Side-chain substitutions in a minibinder for a UTRA domain

The target is a UTRA domain-containing protein from Latilactobacillus curvatus: MVKLIRTLFGKGRGVVILENNNAQSDEFNLSLGQAEGLQALNEHRSLTYATTVISCDLKLVDHTIQDKTGFANGLPVYEVIRLRKVNGKNAVLNISYFNAQIVVNLTKEIAQQSIYNYLQERLGVKIAIIKRQLKIESTTALDDQYLDLELNNCIGNMISIGFNDSGKHFEYTESHFIPGQFAFTQLIKY

The starting binder has 63 residues: MREILVTVRLLPYIEDKNKALLNITYTFYDGDDVVEEEEDVEVEVDDDEIVNFDPEIEVEIED

Modelled complex:
Amino acid sequence: MVKLIRTLFGKGRGVVILENNNAQSDEFNLSLGQAEGLQALNEHRSLTYATTVISCDLKLVDHTIQDKTGFANGLPVYEVIRLRKVNGKNAVLNISYFNAQIVVNLTKEIAQQSIYNYLQERLGVKIAIIKRQLKIESTTALDDQYLDLELNNCIGNMISIGFNDSGKHFEYTESHFIPGQFAFTQLIKY
Amino acid sequence: MREILVTVRLLPYIEDKNKALLNITYTFYDGDDVVEEEEDVEVEVDDDEIVNFDPEIEVEIED
Repeated sequence: MVKLIRTLFGKGRGVVILENNNAQSDEFNLSLGQAEGLQALNEHRSLTYATTVISCDLKLVDHTIQDKTGFANGLPVYEVIRLRKVNGKNAVLNISYFNAQIVVNLTKEIAQQSIYNYLQERLGVKIAIIKRQLKIESTTALDDQYLDLELNNCIGNMISIGFNDSGKHFEYTESHFIPGQFAFTQLIKY
Repeated sequence: MREILVTVRLLPYIEDKNKALLNITYTFYDGDDVVEEEEDVEVEVDDDEIVNFDPEIEVEIED
């Protein structure tokens, strides 16, 4: 089986391995126009983006959240919904669930900045594994409400599932990308 | 060592609401030789077979 090494090579750098621990896993840097190739790299140095926190709510996991995230029913979680505008377009919607027993005192103000920085620097959470899944899916109601989909009926969904150094599941995040902003690269050795 | 770099991009596509258009770029490395190929592929939306890889992500941990 060919080993996948995603951090080393990627024309778009759409999906990036954690060898740079913070810049790409939390801030959504994987969406920053990397899908447009080498010509776009020169233009992306002036890329502008903004983050809007739509909500940050403490909830108890119900059956719907459990089925989506794998968190146990009744677990307190922060549901954080953030919208990222890229070059004037609402391009990425992040729907995140954080185990509130591990990621304590998460606020809308913290979510406006770097949640991963908060985890690591303020809480001392050691991220051990991030499992990622990539899918092409129909848009959700939240996608229709917040994303500049134009006439497109699908999104790229990057699902990130995080575990700390004790093996505890602390994060489930879906990142919904509009077409044109979703790309990934994998390296196959054989 | 032989390597293939595969880049997949989701393109805008409005011709059929049940389909998505992917651009796939292949870069083949065979020693010093580099060959690039590119194709556009239609896929079904919500098809779990399209892009569902689950790579283990290696993290440096000192325990």

The binder's first strand pairs with the target strand running from Phe182 to Tyr190. Binder Leu10 sits among target Ile136, Cys154, Ile155, Pro179 and Phe182, while binder Val45 and Asp46 lie against target residues 136 to 138. All structures and outcomes here are computed, and none has been tested by experiment.

The starting design is the first lead, and each substitution is made in the binder. Phe53Tyr + Glu58Tyr + Glu62Ile is predicted to bind better and becomes the current lead. In its loop, Phe53 only grazes the target, whereas Tyr53 packs against target Leu8, Phe9, Leu134 and Phe184 and hydrogen-bonds to Gln186, a mixed setting suited to a ring with a polar tip. In the fourth strand, previously unengaged positions 58 and 62 form backbone hydrogen bonds with target Ile5 and Met1. Any of the three substitutions may contribute.

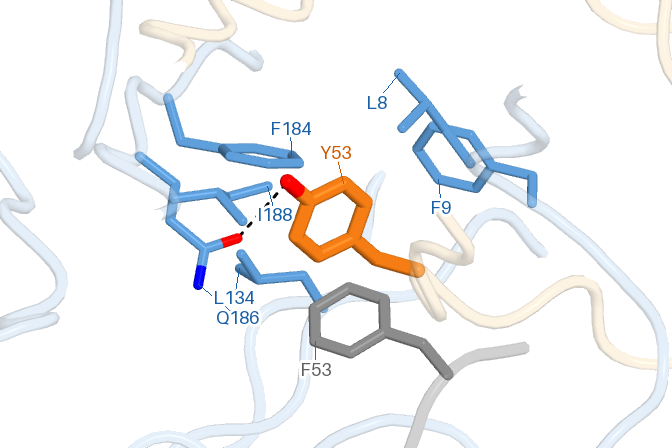
Phe53Tyr near target Leu8, Phe9, Leu134, Phe184 and Gln186, with the old side chain gray, the new one orange and target residues blue. The close-ups each come from a single predicted structure, whose polar contacts are dashed; the text counts only contacts that most of the models share.

For Ile50Gln + Tyr53Met, the predicted verdict is impaired binding. Gln50 hydrogen-bonds to target Lys135 and Glu137, where isoleucine made little contact. Met53 keeps target Leu134 and reaches Ile136 and Phe182, but gives up Leu8, Phe9, Phe184 and Gln186. The new polar bonds may not repay the loss of the ring.

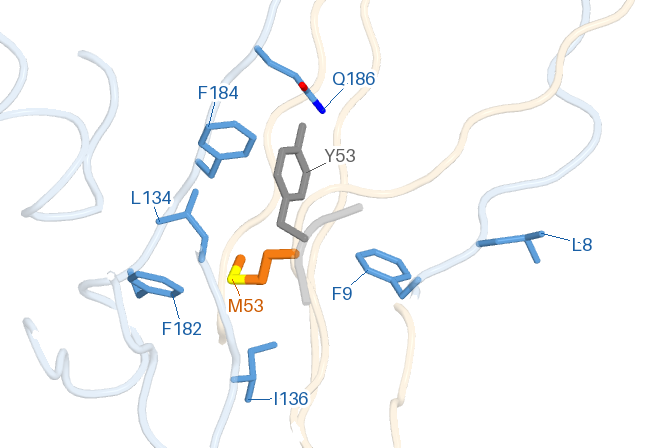
Tyr53Met among target Leu8, Phe9, Leu134, Ile136, Phe182 and Phe184.

Against the current lead, Asn52Asp + Tyr58Glu wins on predicted affinity and is carried forward. Loop residue 52 loses its hydrogen bonds to target Gly10 and Gly12, and the pose shifts. The restored Glu58 pairs through its backbone with target Leu18 and Glu19 and packs against Lys189, while binder Ile4 gains target Leu8 and Phe9. The new arrangement seems to matter more than local charge, since it places Glu58 near the like-charged target Glu19.

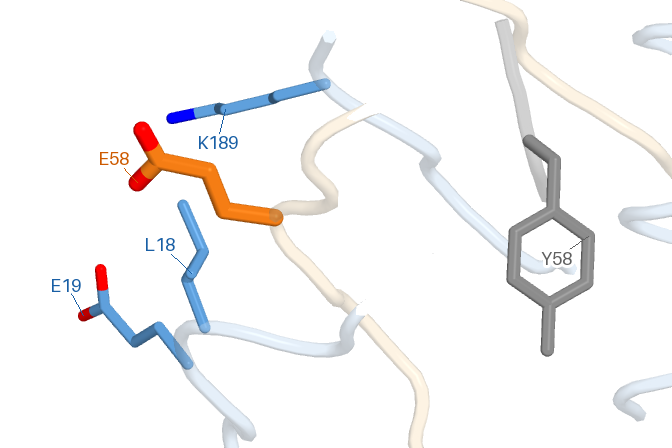
Tyr58Glu beside target Leu18, Glu19 and Lys189.

Arg9Tyr + Ile57Val is expected to be a far poorer binder than the current lead. Tyr9, in the first strand, keeps target Ala183 and adds a hydrogen bond to the Gly180 backbone. In the fourth strand, Ile57 packed against target Met1 and Ile188 and paired with Leu187 and Lys189, but Val57 touches only Ile17. Binder Ile4 also loses the target helix at Leu8 and Phe9. The shorter side chain at 57 may anchor its strand less well.

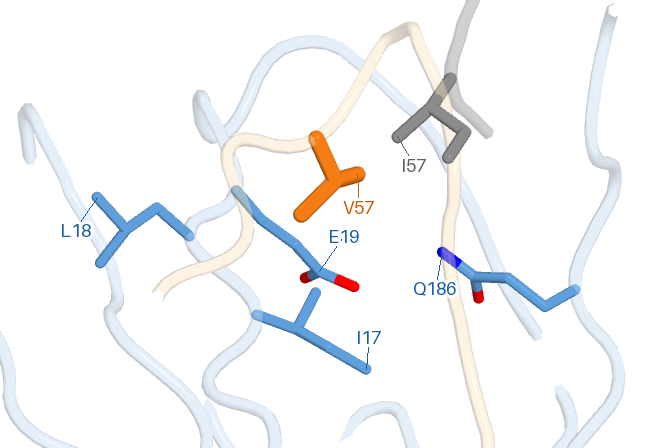
Ile57Val near target Ile17, Leu18, Glu19 and Gln186.

The modelled verdict on Ala20Phe + Ile62Tyr is severely impaired binding. Phe20, in the second strand, packs against target Ile136, which alanine hardly reached. Residue 62, however, leaves its pairing with target Gly14 for Met1 and Lys3, and binder Ile4 leaves the helix. One or both added rings may be too bulky for the lead's pose.

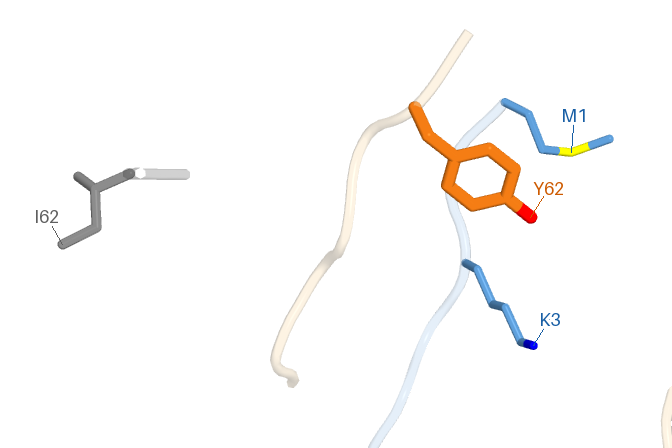
Ile62Tyr beside target Met1 and Lys3.

Glu56Ala + Asp63Trp loses to the current lead on computed affinity. Glu56 hydrogen-bonded to target Asn21 and formed a salt bridge with Lys189, whereas Ala56 has no lasting contact. At the binder's tail, residue 63 trades a salt bridge with target Arg13 for packing on Leu47, and the pose shifts. Acidic side chains appear to suit these basic partners, although their separate contributions are unknown.

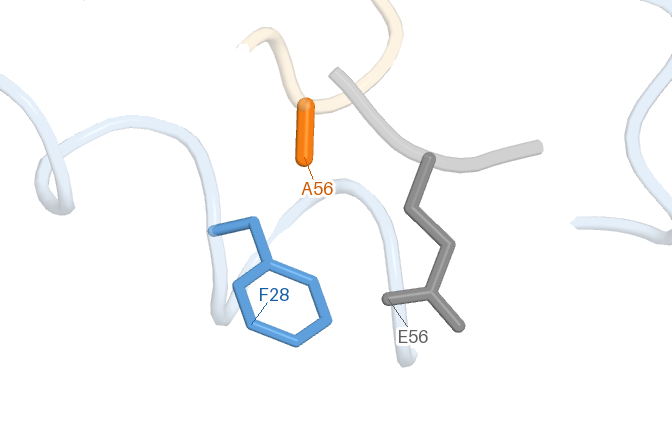
Glu56Ala shown with target Phe28.

Val8Thr + Tyr53Met is expected to bind much more weakly than the current lead. Thr8 retains valine's backbone pairing and packing with target Phe184, though it brings a hydroxyl to a nonpolar neighbor. In this lead, Tyr53 packs against target Arg132, Leu134, Phe184 and Thr185 and hydrogen-bonds to the Arg132 and Thr185 backbones. Met53 still packs nearby but makes neither bond, which may help explain the shifted pose.

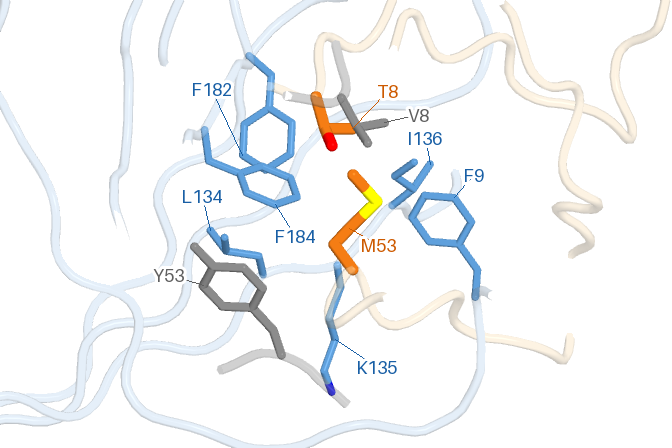
Val8Thr and Tyr53Met near target Phe9, Leu134, Ile136 and Phe184.

For Arg2Lys + Ile4Val + Ile57Phe, the prediction is an impaired binder. Lys2 preserves arginine's contacts with target Tyr190. Val4 stays paired with target Ile188 but no longer reaches Leu8 or Phe9, and Phe57 keeps none of isoleucine's contacts as the pose shifts. With valine and phenylalanine both appearing in variants predicted to be weaker, position 57 may need a particular shape as well as hydrophobicity.

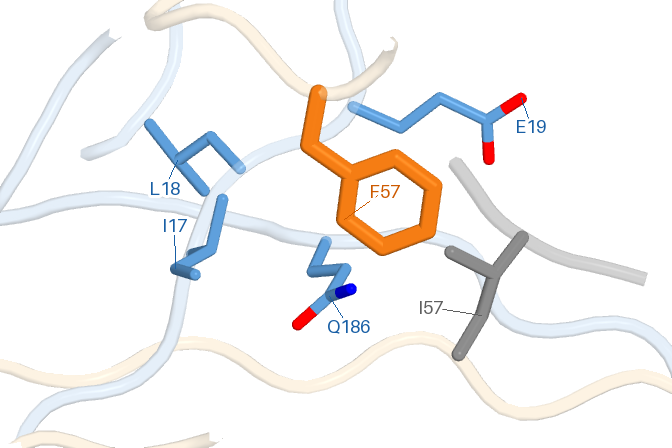
Ile57Phe near target Ile17, Leu18, Glu19 and Gln186.

Val8Thr + Asp54Met + Ile57Val loses heavily on predicted affinity. Thr8 again holds target Phe184. Loop residue 54 exchanges contact with target Asn20 and a hydrogen bond to Gln186 for packing on Leu134 and Phe184. Val57 touches target Leu4 and Ile188 but lacks the pairing with Leu187 and Lys189. The added nonpolar contacts apparently cannot make up for a displaced fourth strand.

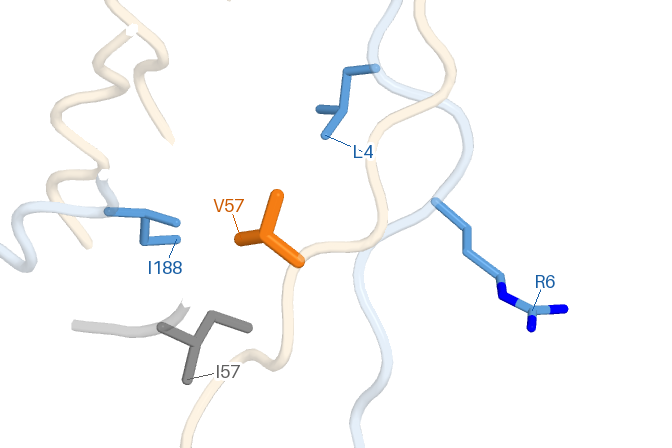
Ile57Val near target Leu4, Arg6 and Ile188.

Val8Thr + Glu60Gly is predicted to bind less well than the current lead. The contacts of residue 8 are unchanged and do not explain the result. Glu60 paired with target Val16 and rested against Leu18, while Gly60 does neither, and the pose shifts. Glycine's flexibility makes it a poor strand former, a plausible cause, though a cost from threonine cannot be excluded.

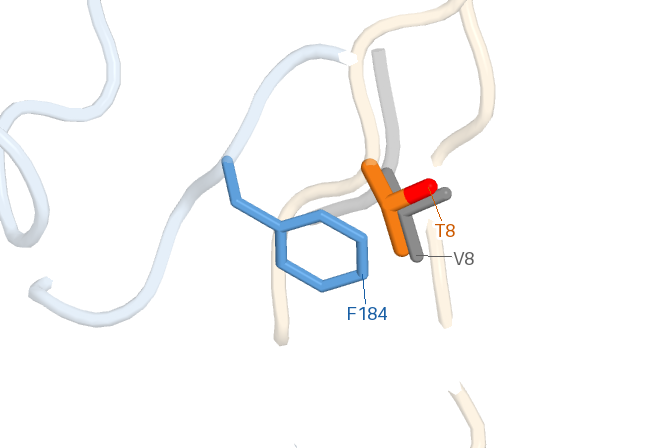
Val8Thr against target Phe184.

The computed verdict on Ile4Leu + Thr25Lys + Tyr53Met is greatly impaired binding. Residue 25, in the second strand, has no persistent target contact in either form. Leu4 keeps target Ile188 and Tyr190 but misses Leu8 and Phe9, suggesting that branching matters even at equal size. Met53 retains only packing on target Arg132 and Leu134, and neighboring binder Asp54 lets go of target Asn20 and Gln186.

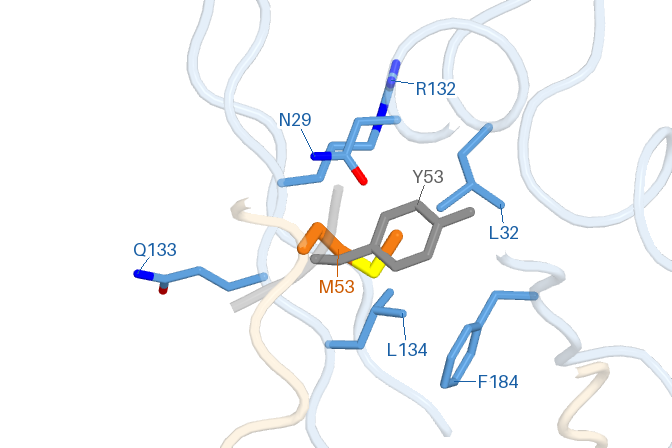
Tyr53Met near target Arg132, Gln133, Leu134 and Phe184.

Against the current lead, Val45Ser + Tyr53Phe + Ile62Glu loses by a wide margin on modelled affinity. Small, polar Ser45 gives up valine's packing on target Glu137, Ser138 and Cys154. In a shifted pose, Phe53 moves to target Ile136, and Glu62 pairs with target Lys3 instead of Gly14. Three separate attachments change together, so the loss cannot be assigned to one.

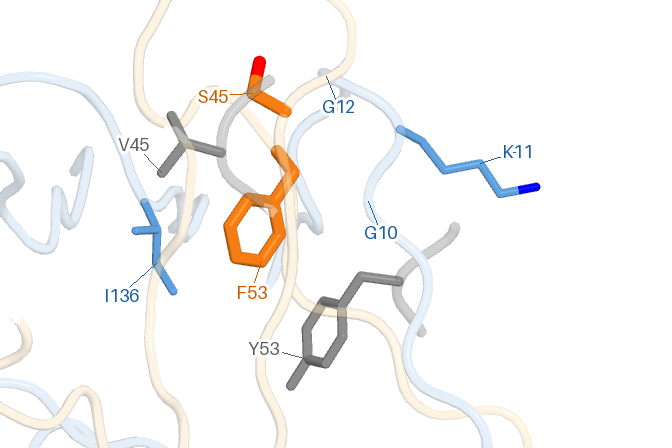
Val45Ser and Tyr53Phe shown with target Gly10, Lys11, Gly12 and Ile136.

Ile4Leu + Tyr53Phe is expected to be a much weaker binder than the current lead. Leu4 again misses target Leu8 and Phe9. The pose shifts, and Phe53 packs against target Phe9, Val15 and Leu134, without tyrosine's hydrogen bonds to Arg132 and Thr185. A ring alone may be insufficient here, although the leucine could also account for the decline.

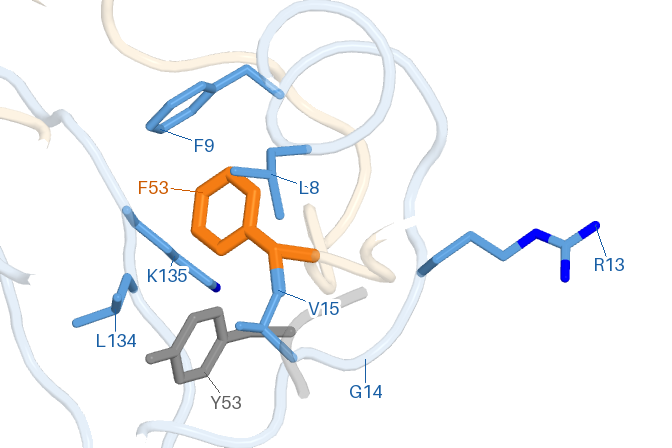
Tyr53Phe among target Leu8, Phe9, Val15 and Leu134.

For Arg2Lys + Glu3Tyr + Leu22Gly, predicted binding is severely impaired. In the lead, Arg2 lies against target Tyr190, Glu3 against target Leu187 and Lys189, and Leu22 only brushes target Ile136. The variant yields no reliable bound structure, so its contacts cannot be compared. Glycine in the second strand might destabilize the binder's fold, and Tyr3 removes a negative charge beside a target lysine, but both explanations are conjecture.

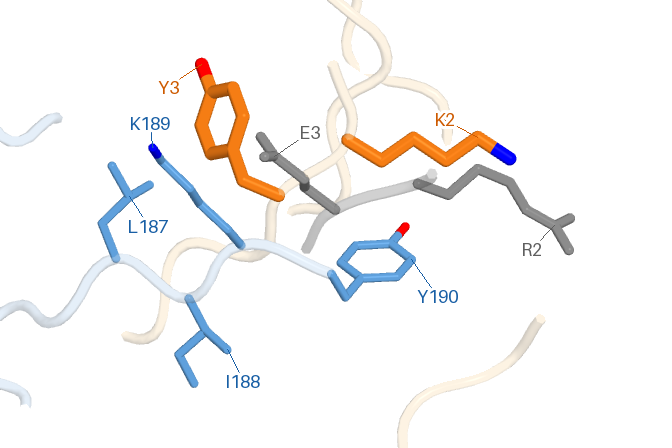
Arg2Lys and Glu3Tyr shown with target Leu187, Ile188, Lys189 and Tyr190.

Leu10Met + Val51Ile + Ile61His falls far behind the current lead on predicted affinity. Met10 keeps most of leucine's pocket but loses target Ile136. Loop residue Ile51 extends beyond target Leu134 to Phe9, Lys135, Ile136 and Phe184. The more polar His61 abandons isoleucine's packing on target Phe9 and Arg13, and the pose shifts. Extra contact in the loop seems not to offset losses along the strands.

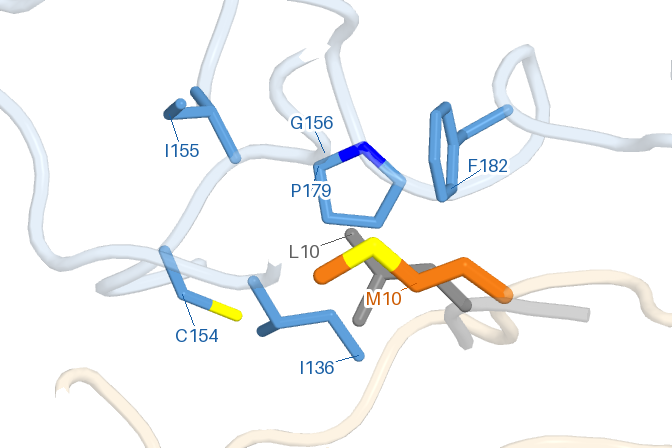
Leu10Met among target Ile136, Cys154, Ile155, Pro179 and Phe182.

The best design overall is the Asn52Asp + Tyr58Glu variant, which is predicted to bind far better than the start, with a confidently modelled interface. Because position 58 returns to glutamate, its net substitutions are Asn52Asp + Phe53Tyr + Glu62Ile.

Its sequence is: MREILVTVRLLPYIEDKNKALLNITYTFYDGDDVVEEEEDVEVEVDDDEIVDYDPEIEVEIID

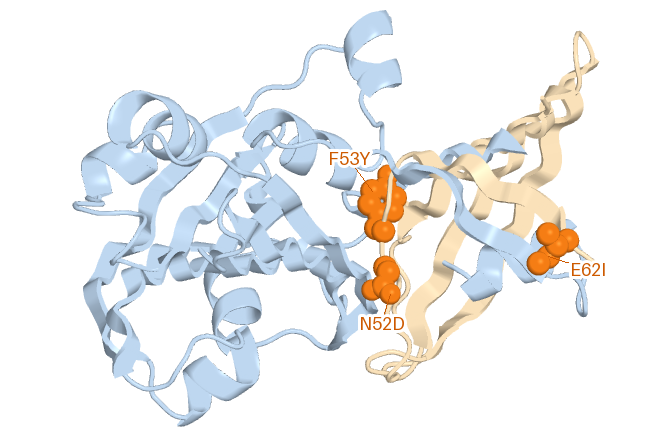
The final complex, with the target pale blue, the binder pale orange and side chains that differ from the start as orange spheres.

For this target, the predictions favor a binder with two paired strands. The first follows target Phe182 to Tyr190, with Leu10 in the hydrophobic pocket, Val8 on target Phe184, and Ile4 reaching target Leu8 and Phe9. The fourth pairs with target residues between Gly14 and Asn21 and between Leu187 and Lys189. It favors isoleucine at 57, 61 and 62, with acidic residues at 56 and at the adjoining tail position 63, facing target Lys189 and Arg13. In the loops, the favored design has nonpolar Val45, aspartate at 52 and 54, and Tyr53, which combines packing with hydrogen bonding.

The predictions argue against glycine in the strands, threonine at 8, added bulk at 20 and 62, and even conservative replacements of Ile4, Tyr53 or Ile57. These substitutions are all tested in combination, so each preference remains an inference. A new local contact is worth little in these models when the strand pairing or the packing of binder Ile4 against the target helix is lost.